Biochemist: Which surface does this 65-residue minibinder cover on its target, a bacterial DUF2384 domain-containing protein?

The target is: MSSVIVRKLDSLRKSGAMNITDVANVLGTTPATVSRWNSGKASPQRAKELLLVELEYVVDRLQEFYTPEEARLWIFSRHRLLQDRKPADLIQQGDIDPVLAAIEQLADLVYV

The starting binder is: SEKERALEEILALRLIIKRLEKRVEELKEEDPGDPGAKAEIKILEAKIEILEQEIDEYFQLYAAQ

Modelled complex:
Amino acid sequence: MSSVIVRKLDSLRKSGAMNITDVANVLGTTPATVSRWNSGKASPQRAKELLLVELEYVVDRLQEFYTPEEARLWIFSRHRLLQDRKPADLIQQGDIDPVLAAIEQLADLVYV
Amino acid sequence: SEKERALEEILALRLIIKRLEKRVEELKEEDPGDPGAKAEIKILEAKIEILEQEIDEYFQLYAAQ
Repeated sequence: MSSVIVRKLDSLRKSGAMNITDVANVLGTTPATVSRWNSGKASPQRAKELLLVELEYVVDRLQEFYTPEEARLWIFSRHRLLQDRKPADLIQQGDIDPVLAAIEQLADLVYV
Repeated sequence: SEKERALEEILALRLIIKRLEKRVEELKEEDPGDPGAKAEIKILEAKIEILEQEIDEYFQLYAAQ
């Protein structure tokens, strides 16, 4: 199994406080499936691998502003800037652009 | 809901803290040793600590939901 996938799951846990269930919820799959990726018993389908890459990128961008638990909360919370949508849902739907735009607005608030 | 409000407050307060931390670092780099800068840094650090405590209180409220 790909050590890249295991490293991404580890990064999400450490930098975004995301356990296996949290990752499964964002990717639209089950905790059992993510557990099999983490143990090397299975590899994600290409579409799920793409979502995992995008989720890792979002978490990496949030590290500048938030602790890991706060980044997790941001991902799973509704935001007025996203018309009361959750970043987690937008990522699952493959609609990453609004999420990245919202992160850029965080940067604008901090680096006036 | 109360849970959603608590989450919104946590996230907003953290950004305020980041902005105050940036100001503290600017004062340390540009005006090292200046008594006025040192006084402002102390005030900002006290505000940061108060805001950190508020975040902790909102996390407790969130966990109670």

Structural biologist: Its two helices cover the target's stretch from Phe65 to Arg80 and part of its C-terminal end. The surface is largely hydrophobic, though target Glu70 and Arg80 form salt bridges with binder Arg14 and Glu8, respectively. All structures and binding effects here are computed predictions, not laboratory measurements.

Biochemist: With that binder as our template, are Lys22→Tyr and Phe59→Trp likely to make it stickier?

Structural biologist: Yes, it is predicted to be far stickier, and this candidate becomes the template. Tyr22 keeps the lysine's contact with target Tyr111. Trp59 rests against target Glu69, whereas phenylalanine also reaches Glu70 and Leu73, and binder Leu11 picks up Leu73. Aromatic pairing with Tyr111 may help, but I cannot credit either substitution alone.

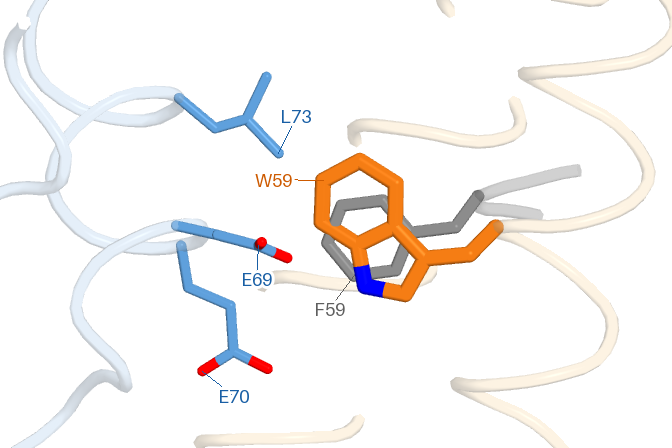
Phe59→Trp beside target Glu69, Glu70 and Leu73, with the old side chain gray, the new one orange and target residues blue. Only one of the repeated predictions is pictured each time, with dashes for its possible hydrogen bonds; only those that persist from model to model count as bonds in the text.

Biochemist: Where does Glu57→Met land relative to the template?

Structural biologist: On par in the predictions, so the template stays. Neither side chain at this second-helix position makes steady contact with the target.

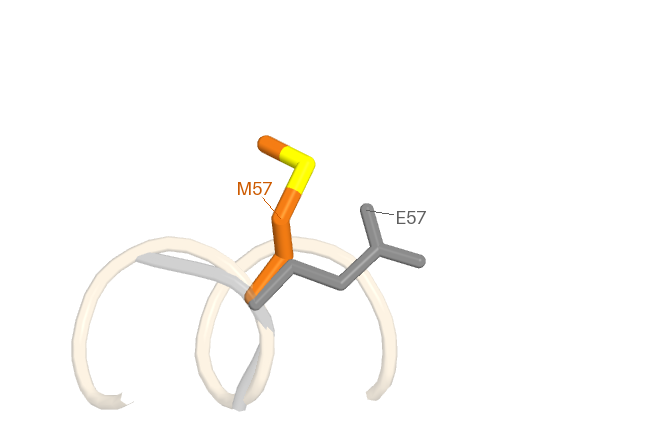
Glu57→Met, with no target residue close enough to draw.

Biochemist: With Leu11→Tyr, would you call the binder stronger or weaker?

Structural biologist: Far weaker, as modelled. Leu11, on the first helix, nestles among target Tyr66, Glu70, Leu73 and Trp74. With tyrosine, the binder cannot be placed reliably. The site probably lacks room for a larger ring with a polar tip.

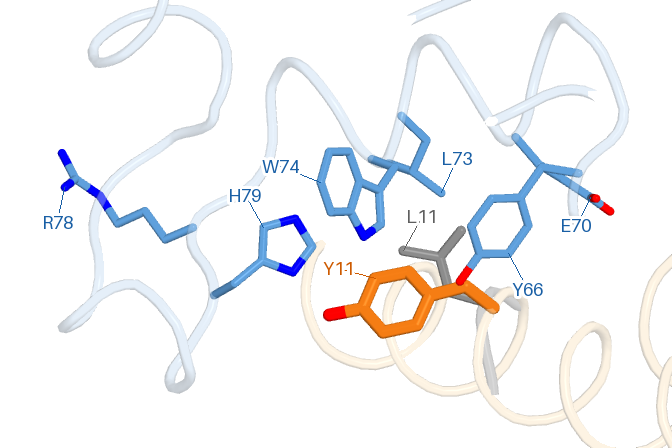
Leu11→Tyr laid onto the template's pose, with target Tyr66, Glu70, Leu73, Trp74, Arg78 and His79.

Biochemist: Is Arg19→Ala likely to make it stickier?

Structural biologist: No, it is predicted to be much less sticky. Arg19 lies against the target's last residue, Val112, while alanine only grazes Leu109 and Val110. Binder Leu11 also loses target Leu73. A long side chain seems useful for reaching the tail.

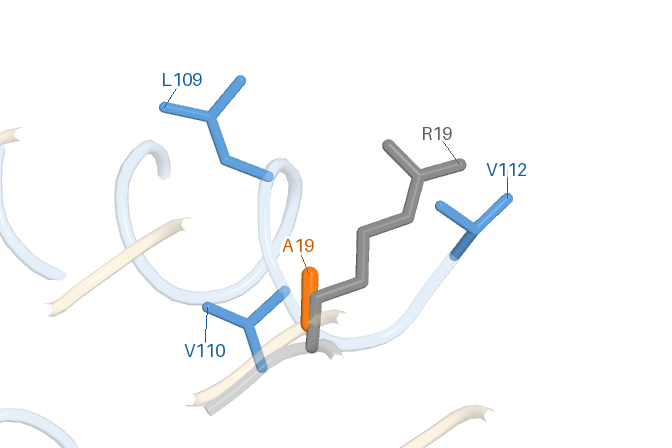
Arg19→Ala with target Leu109, Val110 and Val112.

Biochemist: Where does Glu25→Lys fall?

Structural biologist: About level in predicted binding, and it is not kept. Neither residue steadily touches the target, which may be why reversing the charge matters so little.

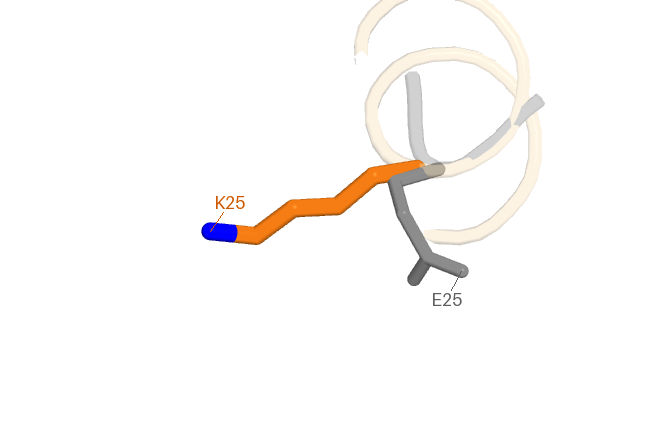
Glu25→Lys, with no target residue near enough to show.

Biochemist: Stronger or weaker with Leu15→Ile and Arg19→Ala together?

Structural biologist: Weaker, by prediction. Leu15 contacts target Tyr66 and Leu106, and isoleucine adds Phe65, Leu109 and Val110. Ala19 meets target Val110 in place of Val112. The drop is smaller than with Arg19→Ala alone, so isoleucine may partly compensate, but the template stands.

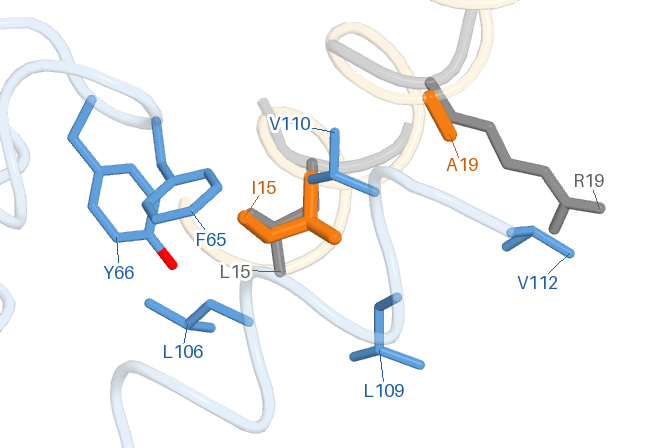
Leu15→Ile and Arg19→Ala with target Phe65, Tyr66, Leu106, Leu109, Val110 and Val112.

Biochemist: Would Leu11→Tyr with Tyr22→Phe make it stickier?

Structural biologist: No, I expect it to be far less sticky. In the template, Leu11 sits in its hydrophobic site and Tyr22 meets target Tyr111, but this candidate has no dependable placement. Tyr11 does the same alone, so we learn little about Phe22.

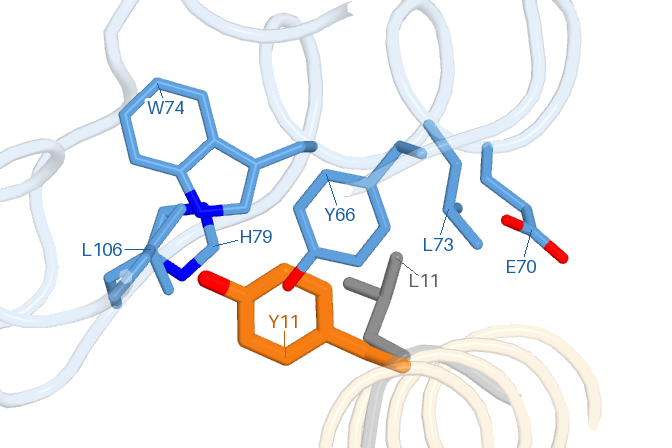
Leu11→Tyr overlaid on the template's pose, with target Tyr66, Glu70, Leu73, Trp74, His79 and Leu106.

Biochemist: Where does Glu54→Ile land?

Structural biologist: Far below the template, with an uncertain predicted binding position. Glu54 has no steady target partner, so contacts do not explain this. Perhaps the glutamate supports the binder's own fold.

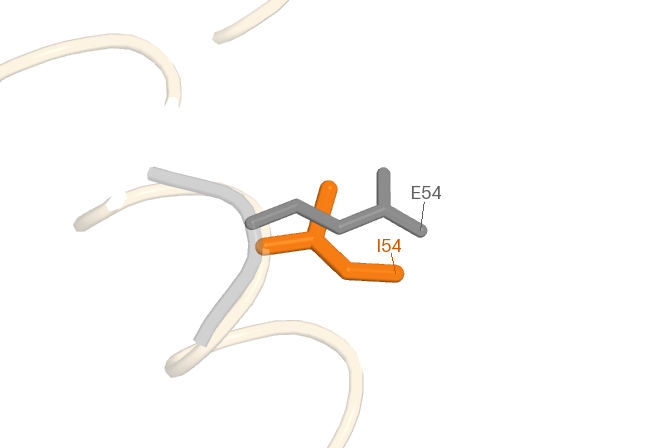
Glu54→Ile, with no target residue within drawing range.

Biochemist: Would you call Leu7→Trp stronger or weaker?

Structural biologist: Neither; predicted binding is comparable, and the template is unchanged. Tryptophan keeps the leucine's contact with target Leu73 and adds Ser77, while binder Trp59 and Tyr62 also settle against Leu73. Extra contacts need not bring a benefit.

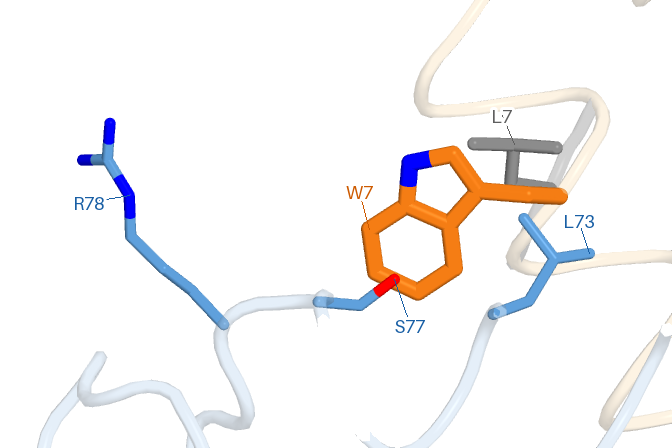
Leu7→Trp with target Leu73, Ser77 and Arg78.

Biochemist: Is Leu7→Ala likely to make it stickier?

Structural biologist: Yes, far stickier in the predictions. This becomes the template, carrying Ala7, Tyr22 and Trp59. Alanine still touches target Leu73, and binder Trp59 and Tyr62 gain that contact too. They also gain it with Trp7, however, so that cannot be the whole explanation. The small methyl group may let the helices seat more comfortably around Leu73.

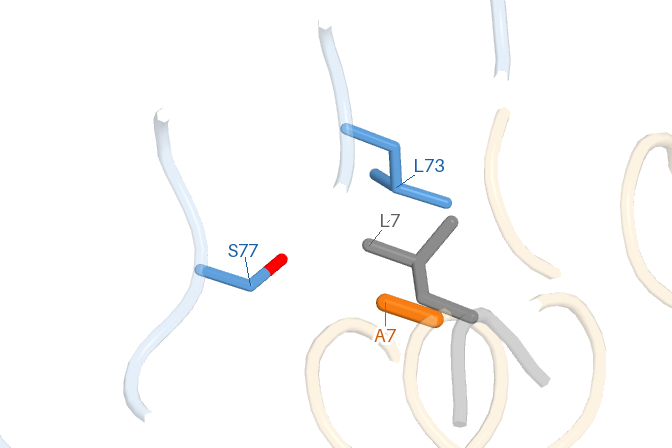
Leu7→Ala with target Leu73 and Ser77.

Biochemist: Where does Tyr62→His with Ala63→Asp stand against this template?

Structural biologist: On par, as computed, so neither is carried forward. Histidine preserves the tyrosine's contact with target Leu73, suggesting that either ring serves. Binder position 63 has no steady contact before or after.

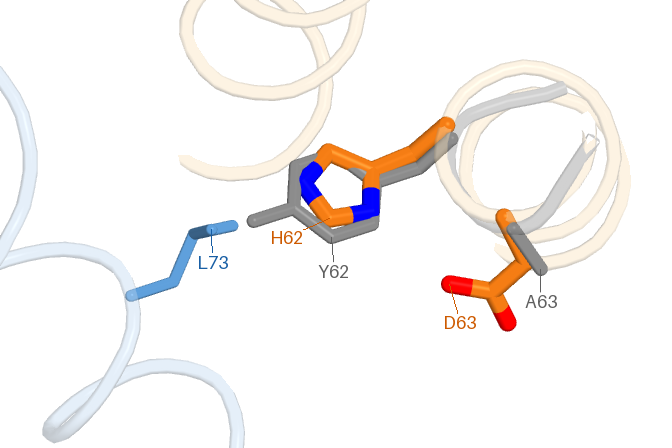
Tyr62→His and Ala63→Asp with target Leu73.

Biochemist: Do Tyr22→Lys and Glu54→Leu give a stronger or weaker binder?

Structural biologist: A far weaker one is predicted. Tyr22 normally rests on target Tyr111, but this candidate's placement is too doubtful to assign contacts. I cannot separate the substitutions, though the result resembles that of isoleucine at binder position 54.

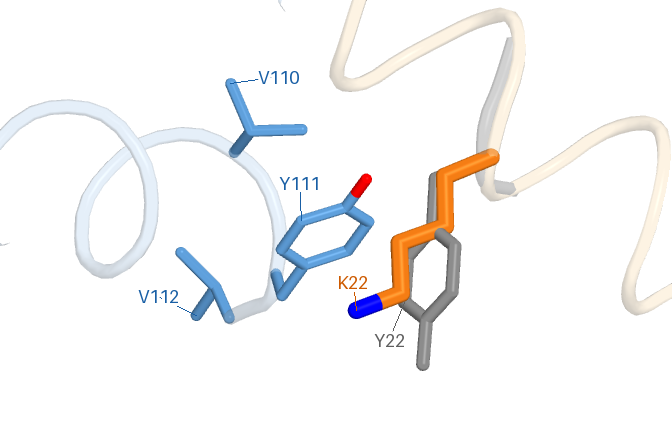
Tyr22→Lys laid onto the template's pose, with target Val110, Tyr111 and Val112.

Biochemist: Are Leu15→Met and Tyr62→Leu likely to add stickiness?

Structural biologist: No, the modelled candidate is less sticky. Methionine keeps target Tyr66 and Leu106 and adds Phe65 and Val110, but Leu62 only brushes target Leu73, where tyrosine packs against it. Binder Lys18 gains a hydrogen bond to the backbone of target Glu64, and Trp59 reaches target Glu70. Losing the ring may outweigh these gains, or flexible methionine may carry its own cost.

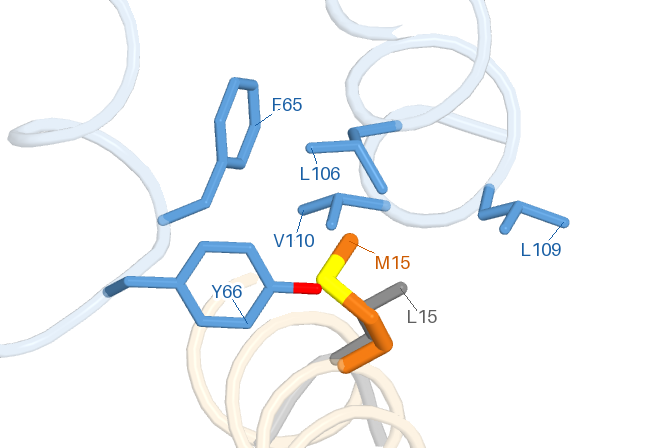
Leu15→Met with target Phe65, Tyr66, Leu106, Leu109 and Val110.

Biochemist: Where does Arg14→Tyr land?

Structural biologist: Far below the template in predicted binding. Arg14 lies against target Tyr66 and forms the salt bridge with Glu70. Tyrosine touches both, plus Phe65 and Thr67, and binder Trp59 now packs against Glu70 and hydrogen-bonds to it. These neutral contacts apparently cannot replace the lost charge pair.

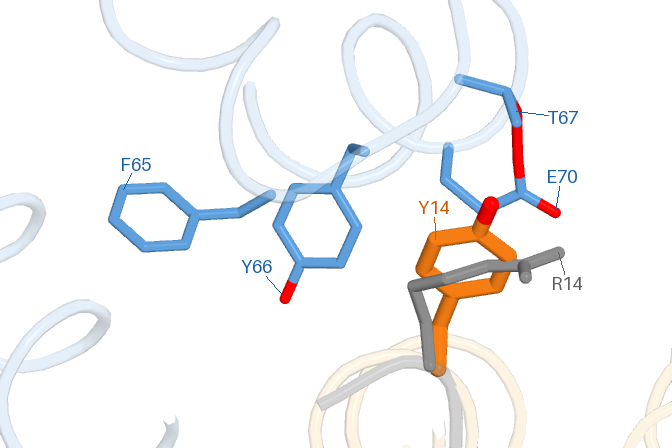
Arg14→Tyr with target Phe65, Tyr66, Thr67 and Glu70.

Biochemist: Stronger or weaker with Leu15→Tyr?

Structural biologist: Much weaker, as modelled. Tyrosine trades the leucine's contacts with target Tyr66 and Leu106 for Leu109, although binder Lys18 again bonds to the backbone of target Glu64. The ring probably fits poorly where leucine sits.

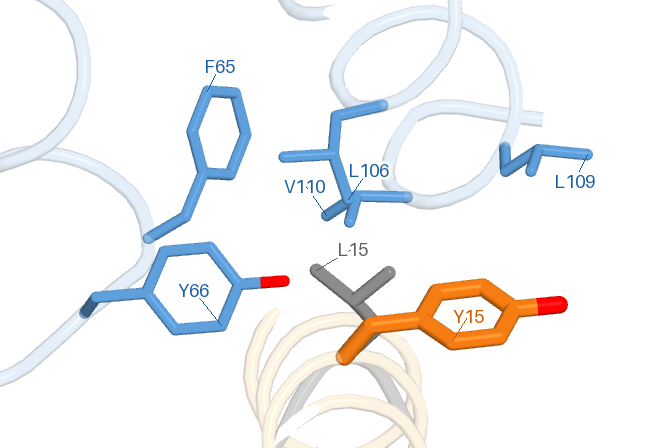
Leu15→Tyr with target Phe65, Tyr66, Leu106, Leu109 and Val110.

Biochemist: Would Ile10→Tyr and Ile55→Tyr make it stickier?

Structural biologist: No, it is expected to be far less sticky. Ile10 rests on target Glu70 and Leu73, whereas Tyr10 has no steady partner. Binder position 55 goes from grazing Glu70 to hydrogen-bonding with it, and binder Glu8 and Leu15 pick up target Arg80 and Val110, respectively. Lost packing at position 10 is a plausible cause, but either tyrosine could be responsible.

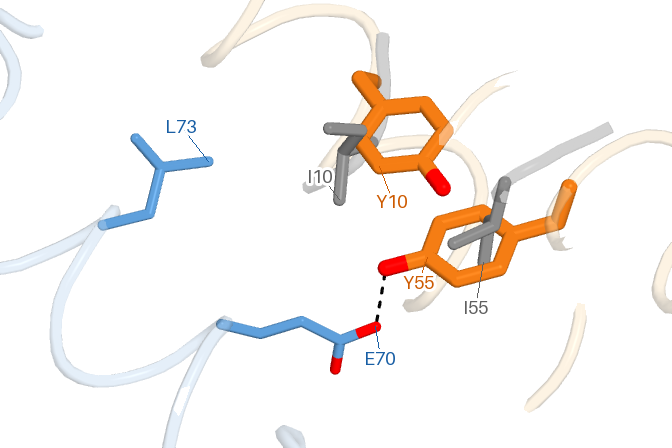
Ile10→Tyr and Ile55→Tyr with target Glu70 and Leu73.

Biochemist: Which candidate is best overall?

Structural biologist: The one carrying Leu7→Ala, Lys22→Tyr and Phe59→Trp. It is predicted to bind far better than the starting design, with a confidently modelled interface.

Its sequence is: SEKERAAEEILALRLIIKRLEYRVEELKEEDPGDPGAKAEIKILEAKIEILEQEIDEYWQLYAAQ

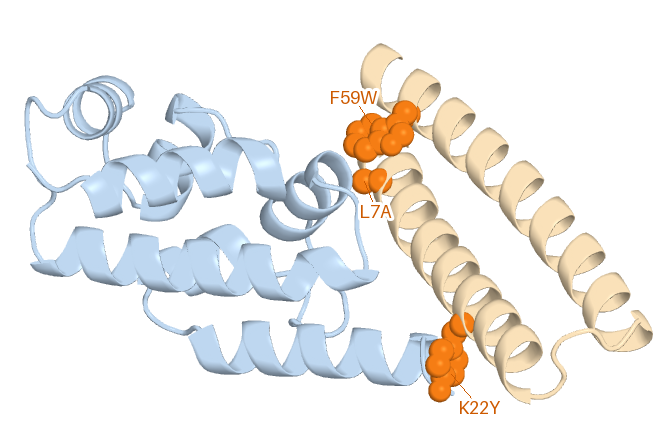
The whole final complex, with the target pale blue, the binder pale orange and side chains that differ from the start as orange spheres.

Biochemist: So what does this target want from a binder?

Structural biologist: The predictions favor a first helix with compact hydrophobic side chains: alanine at 7 and isoleucine at 10 against target Leu73, leucine at 11 among Tyr66, Leu73 and Trp74, and leucine at 15 against Tyr66 and Leu106. They favor a positive charge at binder position 14 for target Glu70, and a long arginine at 19 reaching Val112. Binder Lys18 lies on target Phe65 and Val110, though no candidate varies it.

Aromatic rings appear to suit the edges, with binder Tyr22 on target Tyr111 and Trp59 on Glu69 and Leu73, a pair whose benefit is seen only jointly. Tyrosine or histidine at binder position 62 also covers Leu73.

The predictions argue against tyrosine at binder positions 11, 14 or 15, or at 10 and 55 together, and against shortening Arg19 to alanine. They also favor keeping binder Glu54 over a hydrophobic replacement, even though it makes no steady contact with the target.